The nanobody covered a largely hydrophobic stretch of β-strand, and the loops around it, on a MoaD/ThiS family protein from Thermogladius. All structures and binding effects here were inferred by computation, not observed in experiments.

Target: MLEVYIKAYGVLGDYVREGRYTFREGVTVRELVETLVPLEVRRRFSIVVFVNDEPAPESRVVYNGDRVVLLPPSSGG

Starting nanobody: QVQLQESGGGLVQPGGSLRLSCAASGRTSSRHLDSWFRQAPGKEREFVATADWSDGEAFYADSVQGRFTVSRDNAKNTVYLQMNSLKPEDTAVYYCAIINYYGSLGVEAYWGQGTQVTVSS

The predicted pose of the binder on its target:
């Protein structure tokens, strides 16, 4: 199991509380987001993910001790 | 294709203010975040602030919340970072970035070359 620190901004904060989460080894950004954010929210918003303060694609593997930020660009522009 | 140039860095005393500019040449997709990152000597680059292109909704790192503000001048295609109440810990090279987003999780980033900010008495 790995542990990551997650912070969600804006409306995503209503669904993802800031704190530490555990995942299986080899979890990707996509899998992490699908676990944390309900489908109906993911359908309404693009979600931009930072891993250790770098923009991260959905295929990026997350490692133990990583810091993950979820940002919801507003207005789905 | 998109090129970014930061300016406005310099030496400032603690408690002072600076405004950084990020001029963009070329056109990115309409869906993007105008973002600022910084890198202090011997440290990894860290997120500072970001704002959505459409309505300017902004998010800030905890360390700068309430002191820094992102704004945009659409006529000049320029993004600003207003930095108030500066501290020695804010000393870093500041980079602007445009983060294109698409689909559910799609992302592509373009980076500027950086401008030095030094906060020292």
């Amino acid at each position: 199991m790995l542990e990551v620190y997650i912070k969600a901004y804006g409306v995503l904060g209503d669904y993802v509380r800031e704190g530490r989460y555990t995942f299986r080894e080899g979890v990707t950004v996509r899998e992490l987001v699908e676990t944390l954010v309900p489908l109906e929210v993911r359908r309404r918003f693009s979600i931009v993910v930072f891993v250790n303060d770098e923009p991260a694609p959905e295929s990026r593997v997350v490692y133990n001790g990583d810091r993950v930020v979820l940002l919801p660009p507003s207005s789905g522009g | 294709q998109v090129q970014l140039q930061e300016s406005g860095g310099g030496l400032v005393q603690p408690g002072g203010s600076l405004r950084l500019s990020c001029a963009a040449s070329g056109r990115t997709s309409s869906r993007h975040l105008d973002s600022w990152f910084r890198q202090a000597p011997g440290k990894e680059r860290e997120f500072v602030a970001t704002a959505d292109w459409s309505d300017g909704e902004a998010f800030y790192a905890d360390s700068v919340q309430g002191r820094f503000t992102v704004s945009r001048d659409n006529a000049k295609n320029t993004v600003y970072l207003q930095m108030n109440s500066l501290k020695p810990e804010d000393t870093a090279v500041y980079y602007c970035a445009i983060i294109n987003y698409y689909g559910s999780l799609g992302v592509e980033a373009y980076w500027g070359q950086g401008t030095q900010v030094t906060v020292s008495s």

Numbering is sequential along each chain, not an antibody scheme. Substitutions were always in the nanobody, each pair made on the running best and compared with it.

## Round 1: D55E and A109E

Asp55 in CDR2 hydrogen-bonded to target Ser74, and Ala109 in CDR3 rested on target Pro55. With glutamate at both, the design badly underperformed in silico. No reliable pose emerged; a charge against the proline ring may have been costly.

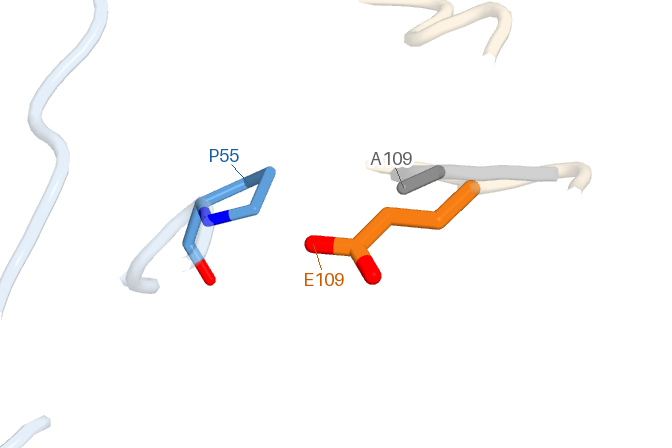
A109E near target Pro55, laid onto the earlier pose, with the old side chain gray, the new orange and target residues blue. In every panel, a dashed line is a polar contact in that particular model; the description keeps to bonds found in a majority of the models.

## Round 2: R31S and S54A

Arg31 in CDR1 had no persistent contact, and Ser54 in CDR2 only grazed target Ser74. The pair was computed to be strongly unfavorable. Neither replacement held a contact, and framework Phe47 lost its backbone hydrogen bond to target Asp53. The local contacts hardly explain so large a drop.

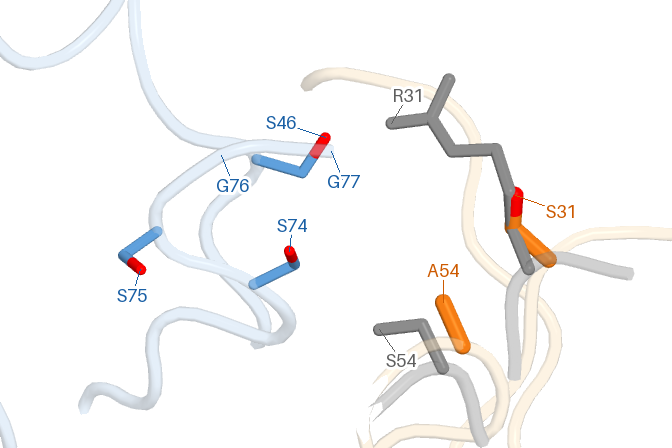
S54A and R31S with target Ser46 and Ser74 to Gly77.

## Round 3: Y101L and S104M

In CDR3, Tyr101 lay against target Ser46, Val48 and Pro73, while Ser104 paired backbone to backbone with target Ile47. The modelled interface deteriorated sharply, leaving no dependable pose. Leucine may have covered less surface than the ring, though methionine could also have been responsible.

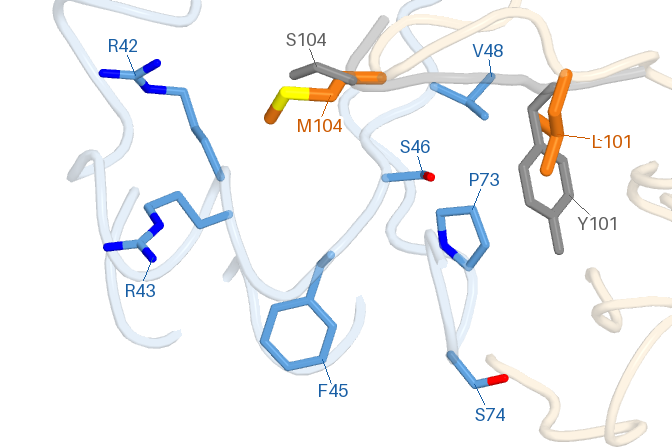
Y101L and S104M with target Arg42, Ser46, Val48 and Pro73.

## Round 4: L33I and F59L

Leu33 in CDR1 touched target Val48 and Pro73; Phe59 in CDR2 spanned target Tyr9, Gly10, Leu71 and Pro72. By the model, the variant was far less likely to bind and could not be placed reliably. Both sites stayed hydrophobic, so shape probably mattered.

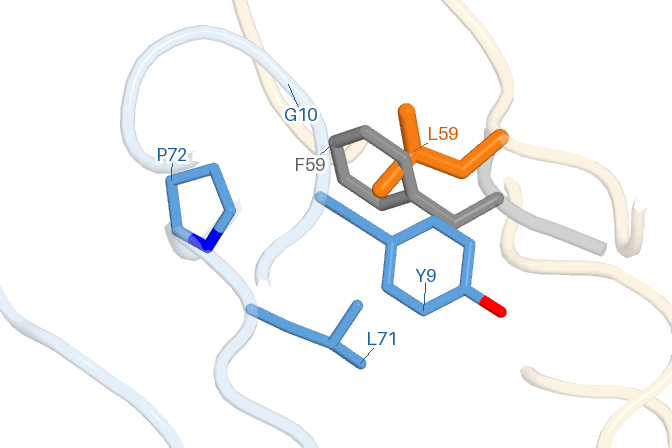
F59L with target Tyr9, Gly10, Leu71 and Pro72.

## Round 5: D52L and F59I

Asp52 in CDR2 sat against target Pro73, and Phe59 covered the patch around target Tyr9. This pair underperformed heavily in silico, and the pose became uncertain. Losing either the aromatic ring or a polar group near the target's serine-rich tail could account for it.

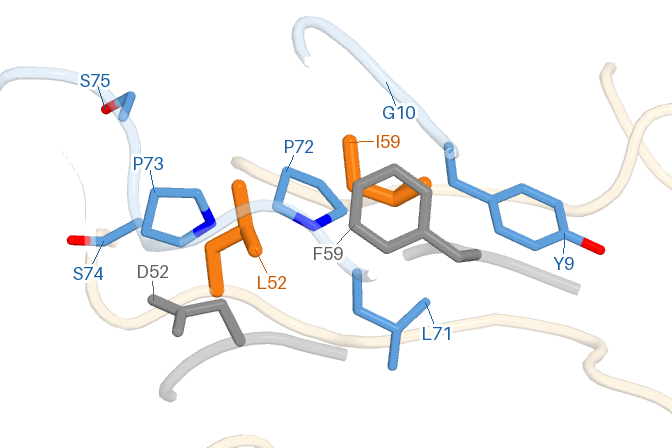
F59I and D52L with target Tyr9 and Leu71 to Ser75.

## Round 6: L33F and F59L

Leu33, which met target Val48 and Pro73, grew larger, while Phe59, beside target Tyr9, shrank. The result was computed to be highly unfavorable, with no trustworthy pose. An added ring at 33 apparently could not replace the one removed at 59, and may itself have crowded the interface.

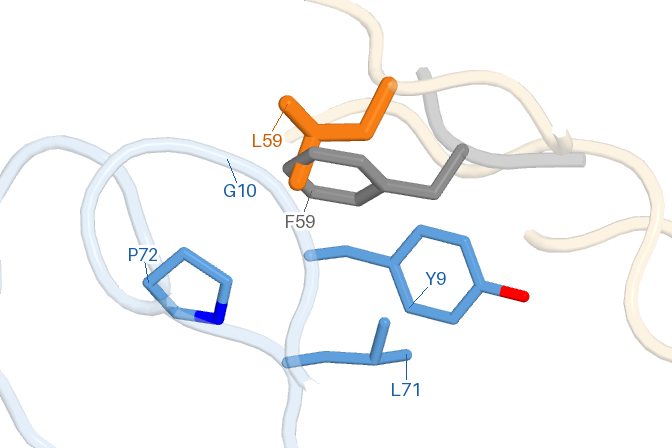
F59L beside target Tyr9, Leu71 and Pro72.

## Round 7: L105A and V107T

In CDR3, Leu105 nestled among target Arg30, Val33, Ile47 and Glu58, and Val107 touched target Val48. The modelled interface deteriorated greatly. Ala105 held no contact, Thr107 only brushed target Pro55 and Ala56, and backbone hydrogen bonds to target Ser46, Ile47 and Asp53 disappeared. The leucine had plausibly anchored the loop.

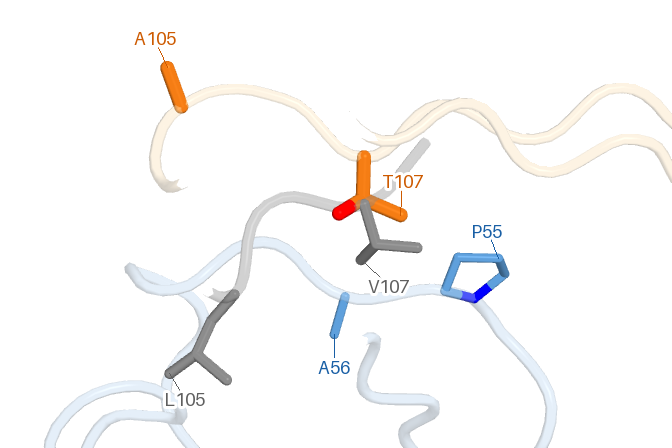
L105A and V107T near target Pro55 and Ala56, with the old binder laid onto the new pose.

## Round 8: F59I and Y101K

Phe59 had covered target Tyr9 and Leu71, and Tyr101 target Val48 and Pro73. Replacing both made binding far less likely, by the model. No pose was convincing, perhaps because two broad rings were gone and lysine brought charge to a nonpolar surface.

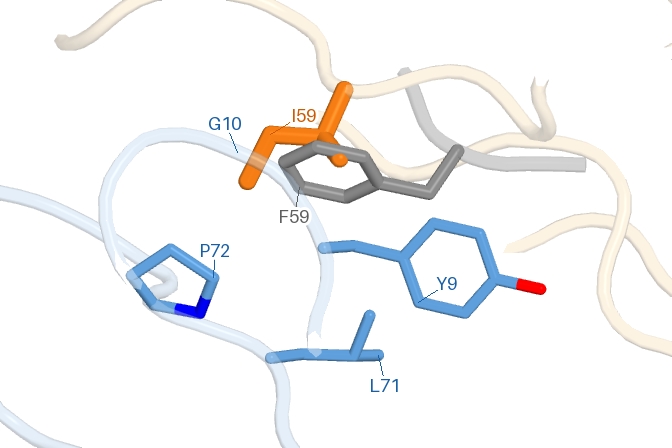
F59I with target Tyr9, Gly10, Leu71 and Pro72.

## Round 9: D55S and V107T

Asp55 had bonded to target Ser74, and Val107 had leaned on target Val48. The variant underperformed by a wide margin in silico. Ser55 scarcely reached Ser74, yet nanobody Asp52 gained hydrogen bonds to it, and Thr107 kept Val48 while bonding to the target's Ala56 backbone. These contacts do not explain the loss, although burying a hydroxyl can be expensive.

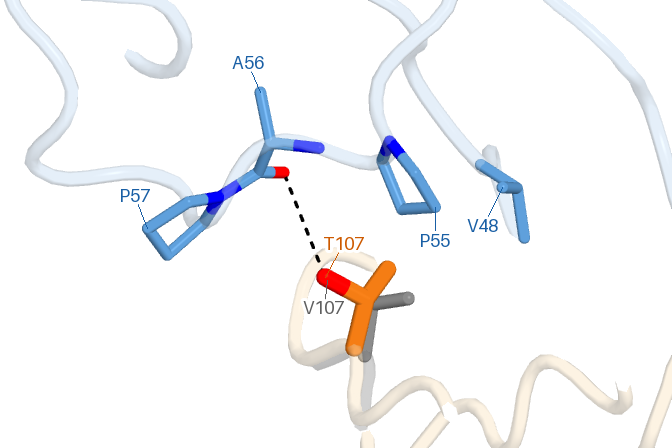
V107T with target Val48 and Pro55 to Pro57.

## Round 10: D55S and L105V

Asp55 supplied the bond to target Ser74, and Leu105 filled the space by target Val33 and Ile47. Shortening both was computed to be very unfavorable and left the pose unresolved. Valine, like alanine earlier, may have been too short for that site.

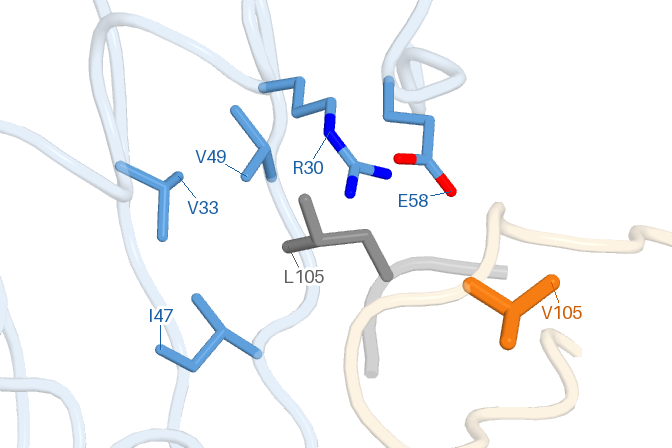
L105V among target Arg30, Val33, Ile47 and Glu58.

## Round 11: S104T and A109V

Ser104 held the backbone pairing with target Ile47, and Ala109 touched target Pro55. The modelled interface improved, and both substitutions entered the running best. Thr104 kept the pairing, packed against target Arg42 and hydrogen-bonded to its backbone; Val109 stayed on Pro55. Slightly bulkier side chains probably fitted more snugly, though neither was tested alone.

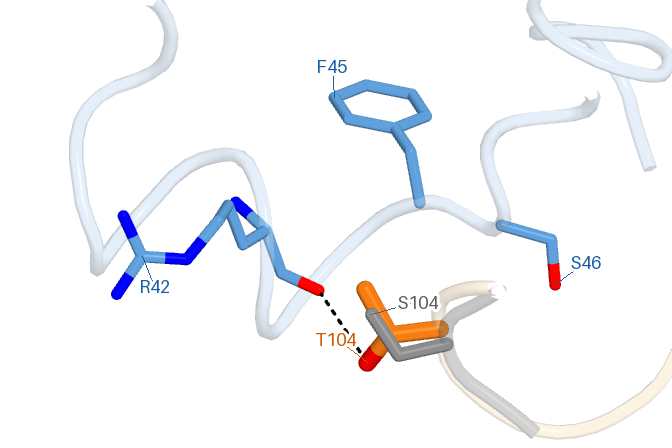
S104T with target Arg42, Phe45 and Ser46.

## Round 12: D55G and T104G

Asp55 bonded to target Ser74, while Thr104 engaged target Arg42 and Ile47. The double glycine variant underperformed in silico. Gly55 had no lasting contact, Gly104 kept only the Ile47 pairing, and nanobody Gly103 lost its backbone bond to target Ser46. Fewer contacts and floppier loops were likely causes.

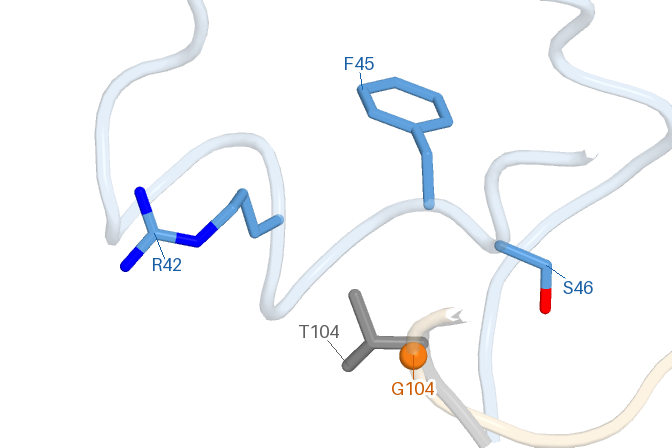
T104G with target Arg42, Phe45 and Ser46.

## Round 13: S54Q and D55S

In the running best, Ser54 and Asp55 both hydrogen-bonded to target Ser74. By the model, the variant was more likely to bind, and it became the running best. Gln54 skimmed target Ser74, Ser75 and Gly76, and Ser55 only grazed Ser74, so the contacts do not explain the gain. D55S was evidently acceptable here, hinting that its partners mattered more in rounds 9 and 10.

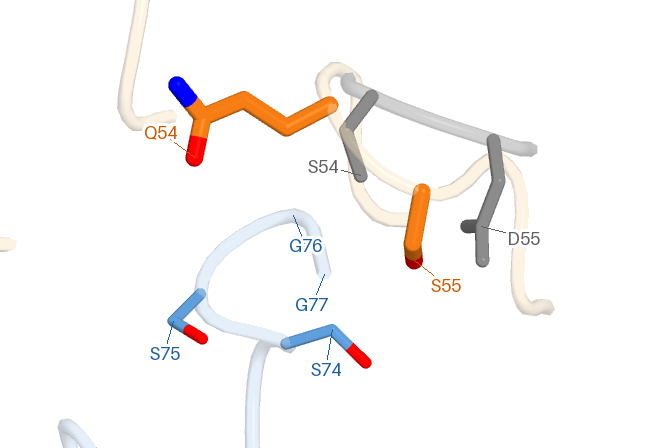
S54Q and D55S along target Ser74 to Gly77.

## Round 14: F59I and G103H

Phe59 touched target Tyr9, Leu71 and Pro72, and Gly103 in CDR3 bonded through its backbone to target Ser46. The pair was computed to be severely unfavorable. His103 kept that bond, but Ile59 lost Pro72, and nanobody Phe47 lost its bond to target Asp53. Isoleucine probably lacked the ring's reach, though histidine may also have strained the loop.

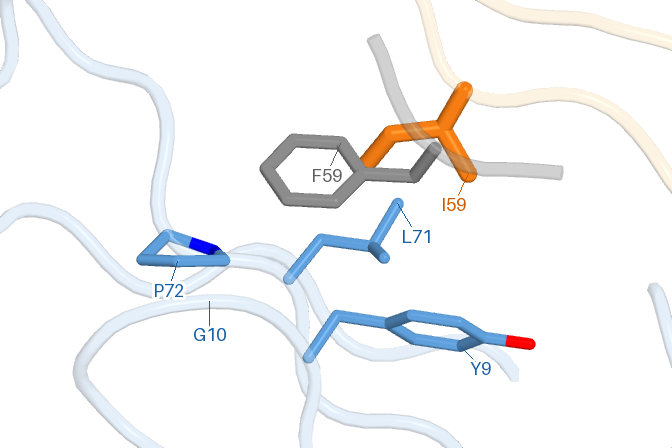
F59I beside target Tyr9, Leu71 and Pro72.

## Round 15: E57S and V109P

Glu57 in CDR2 lightly touched target Gly10, and Val109 rested on target Pro55. The variant performed about equally in silico and was not carried forward. Ser57 made no regular contact, while Pro109 and framework Trp111 met Pro55. That packing may have offset the loss of nanobody Phe47's bond to target Asp53.

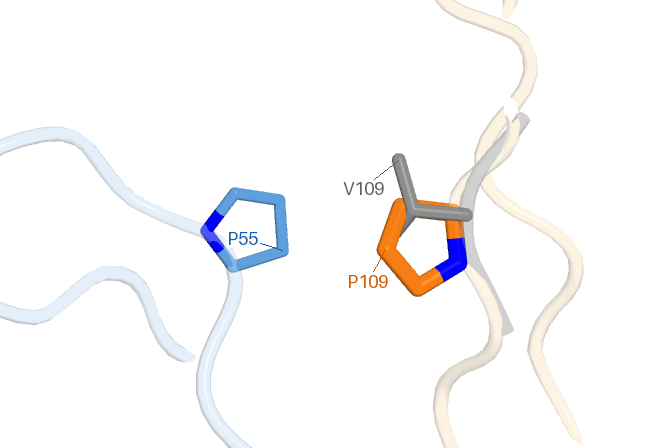
V109P against target Pro55.

## Round 16: L33I and T50V

Leu33 contacted target Val48, and Thr50 in CDR2 just reached target Leu71. The modelled interface deteriorated drastically, with no credible pose. Leucine's shape or threonine's hydroxyl may have mattered more than these sparse contacts suggested.

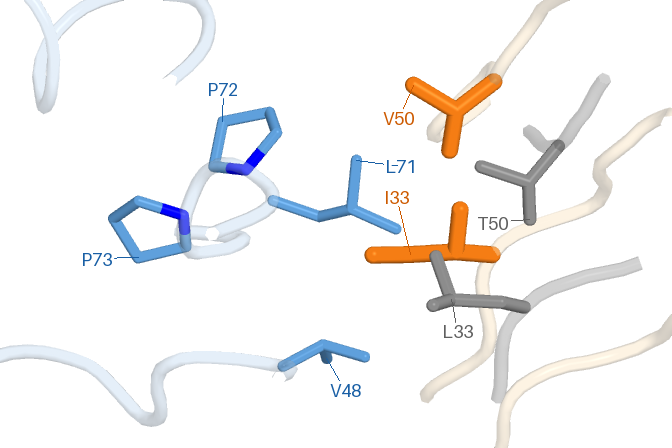
L33I and T50V with target Val48 and Leu71 to Pro73.

## What the predictions favor

The overall best came from round 13 and carried S54Q, D55S, S104T and A109V. It far outperformed the starting nanobody in silico, with a confidently predicted interface.

Final nanobody: QVQLQESGGGLVQPGGSLRLSCAASGRTSSRHLDSWFRQAPGKEREFVATADWQSGEAFYADSVQGRFTVSRDNAKNTVYLQMNSLKPEDTAVYYCAIINYYGTLGVEVYWGQGTQVTVSS

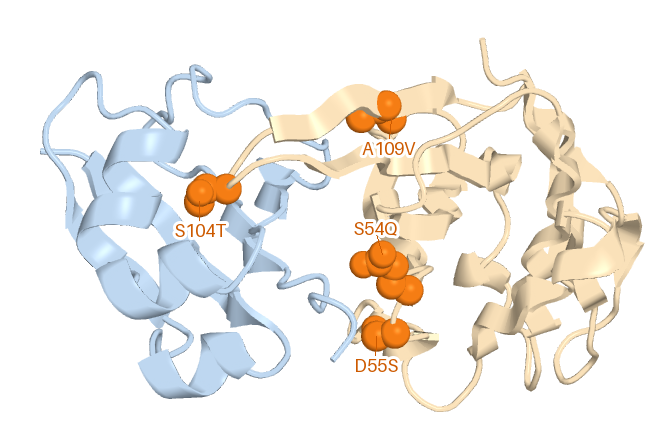
The final complex, with the target pale blue, the nanobody pale orange and side chains that differ from the start as orange spheres.

The predictions favor a hydrophobic center: nanobody Leu33, Tyr101 and Val107 on target Val48, and Phe37, Phe47 and Ile99 on target Phe50. On the flanks, they favor aromatic Phe59 over target Tyr9, Leu71 and Pro72, and a full-length Leu105 by target Val33 and Ile47. Since substitutions came in pairs, these preferences remain inferences.

Around that center, the model kept nanobody backbone bonds from Gly103, Thr104, Phe47 and Tyr60 to target Ser46, Ile47, Asp53 and Tyr9, respectively, plus Asp62's salt bridge to target Lys7. It favored threonine at 104, although its contact with target Arg42 did not persist in the final complex. Compact nonpolar residues suited 109, and neutral polar ones suited 54 and 55.

The predictions argue against replacing the rings at 59 and 101, shortening Leu105, reshaping Leu33, or putting charge or hydroxyls at the nonpolar contacts of 109 and 107.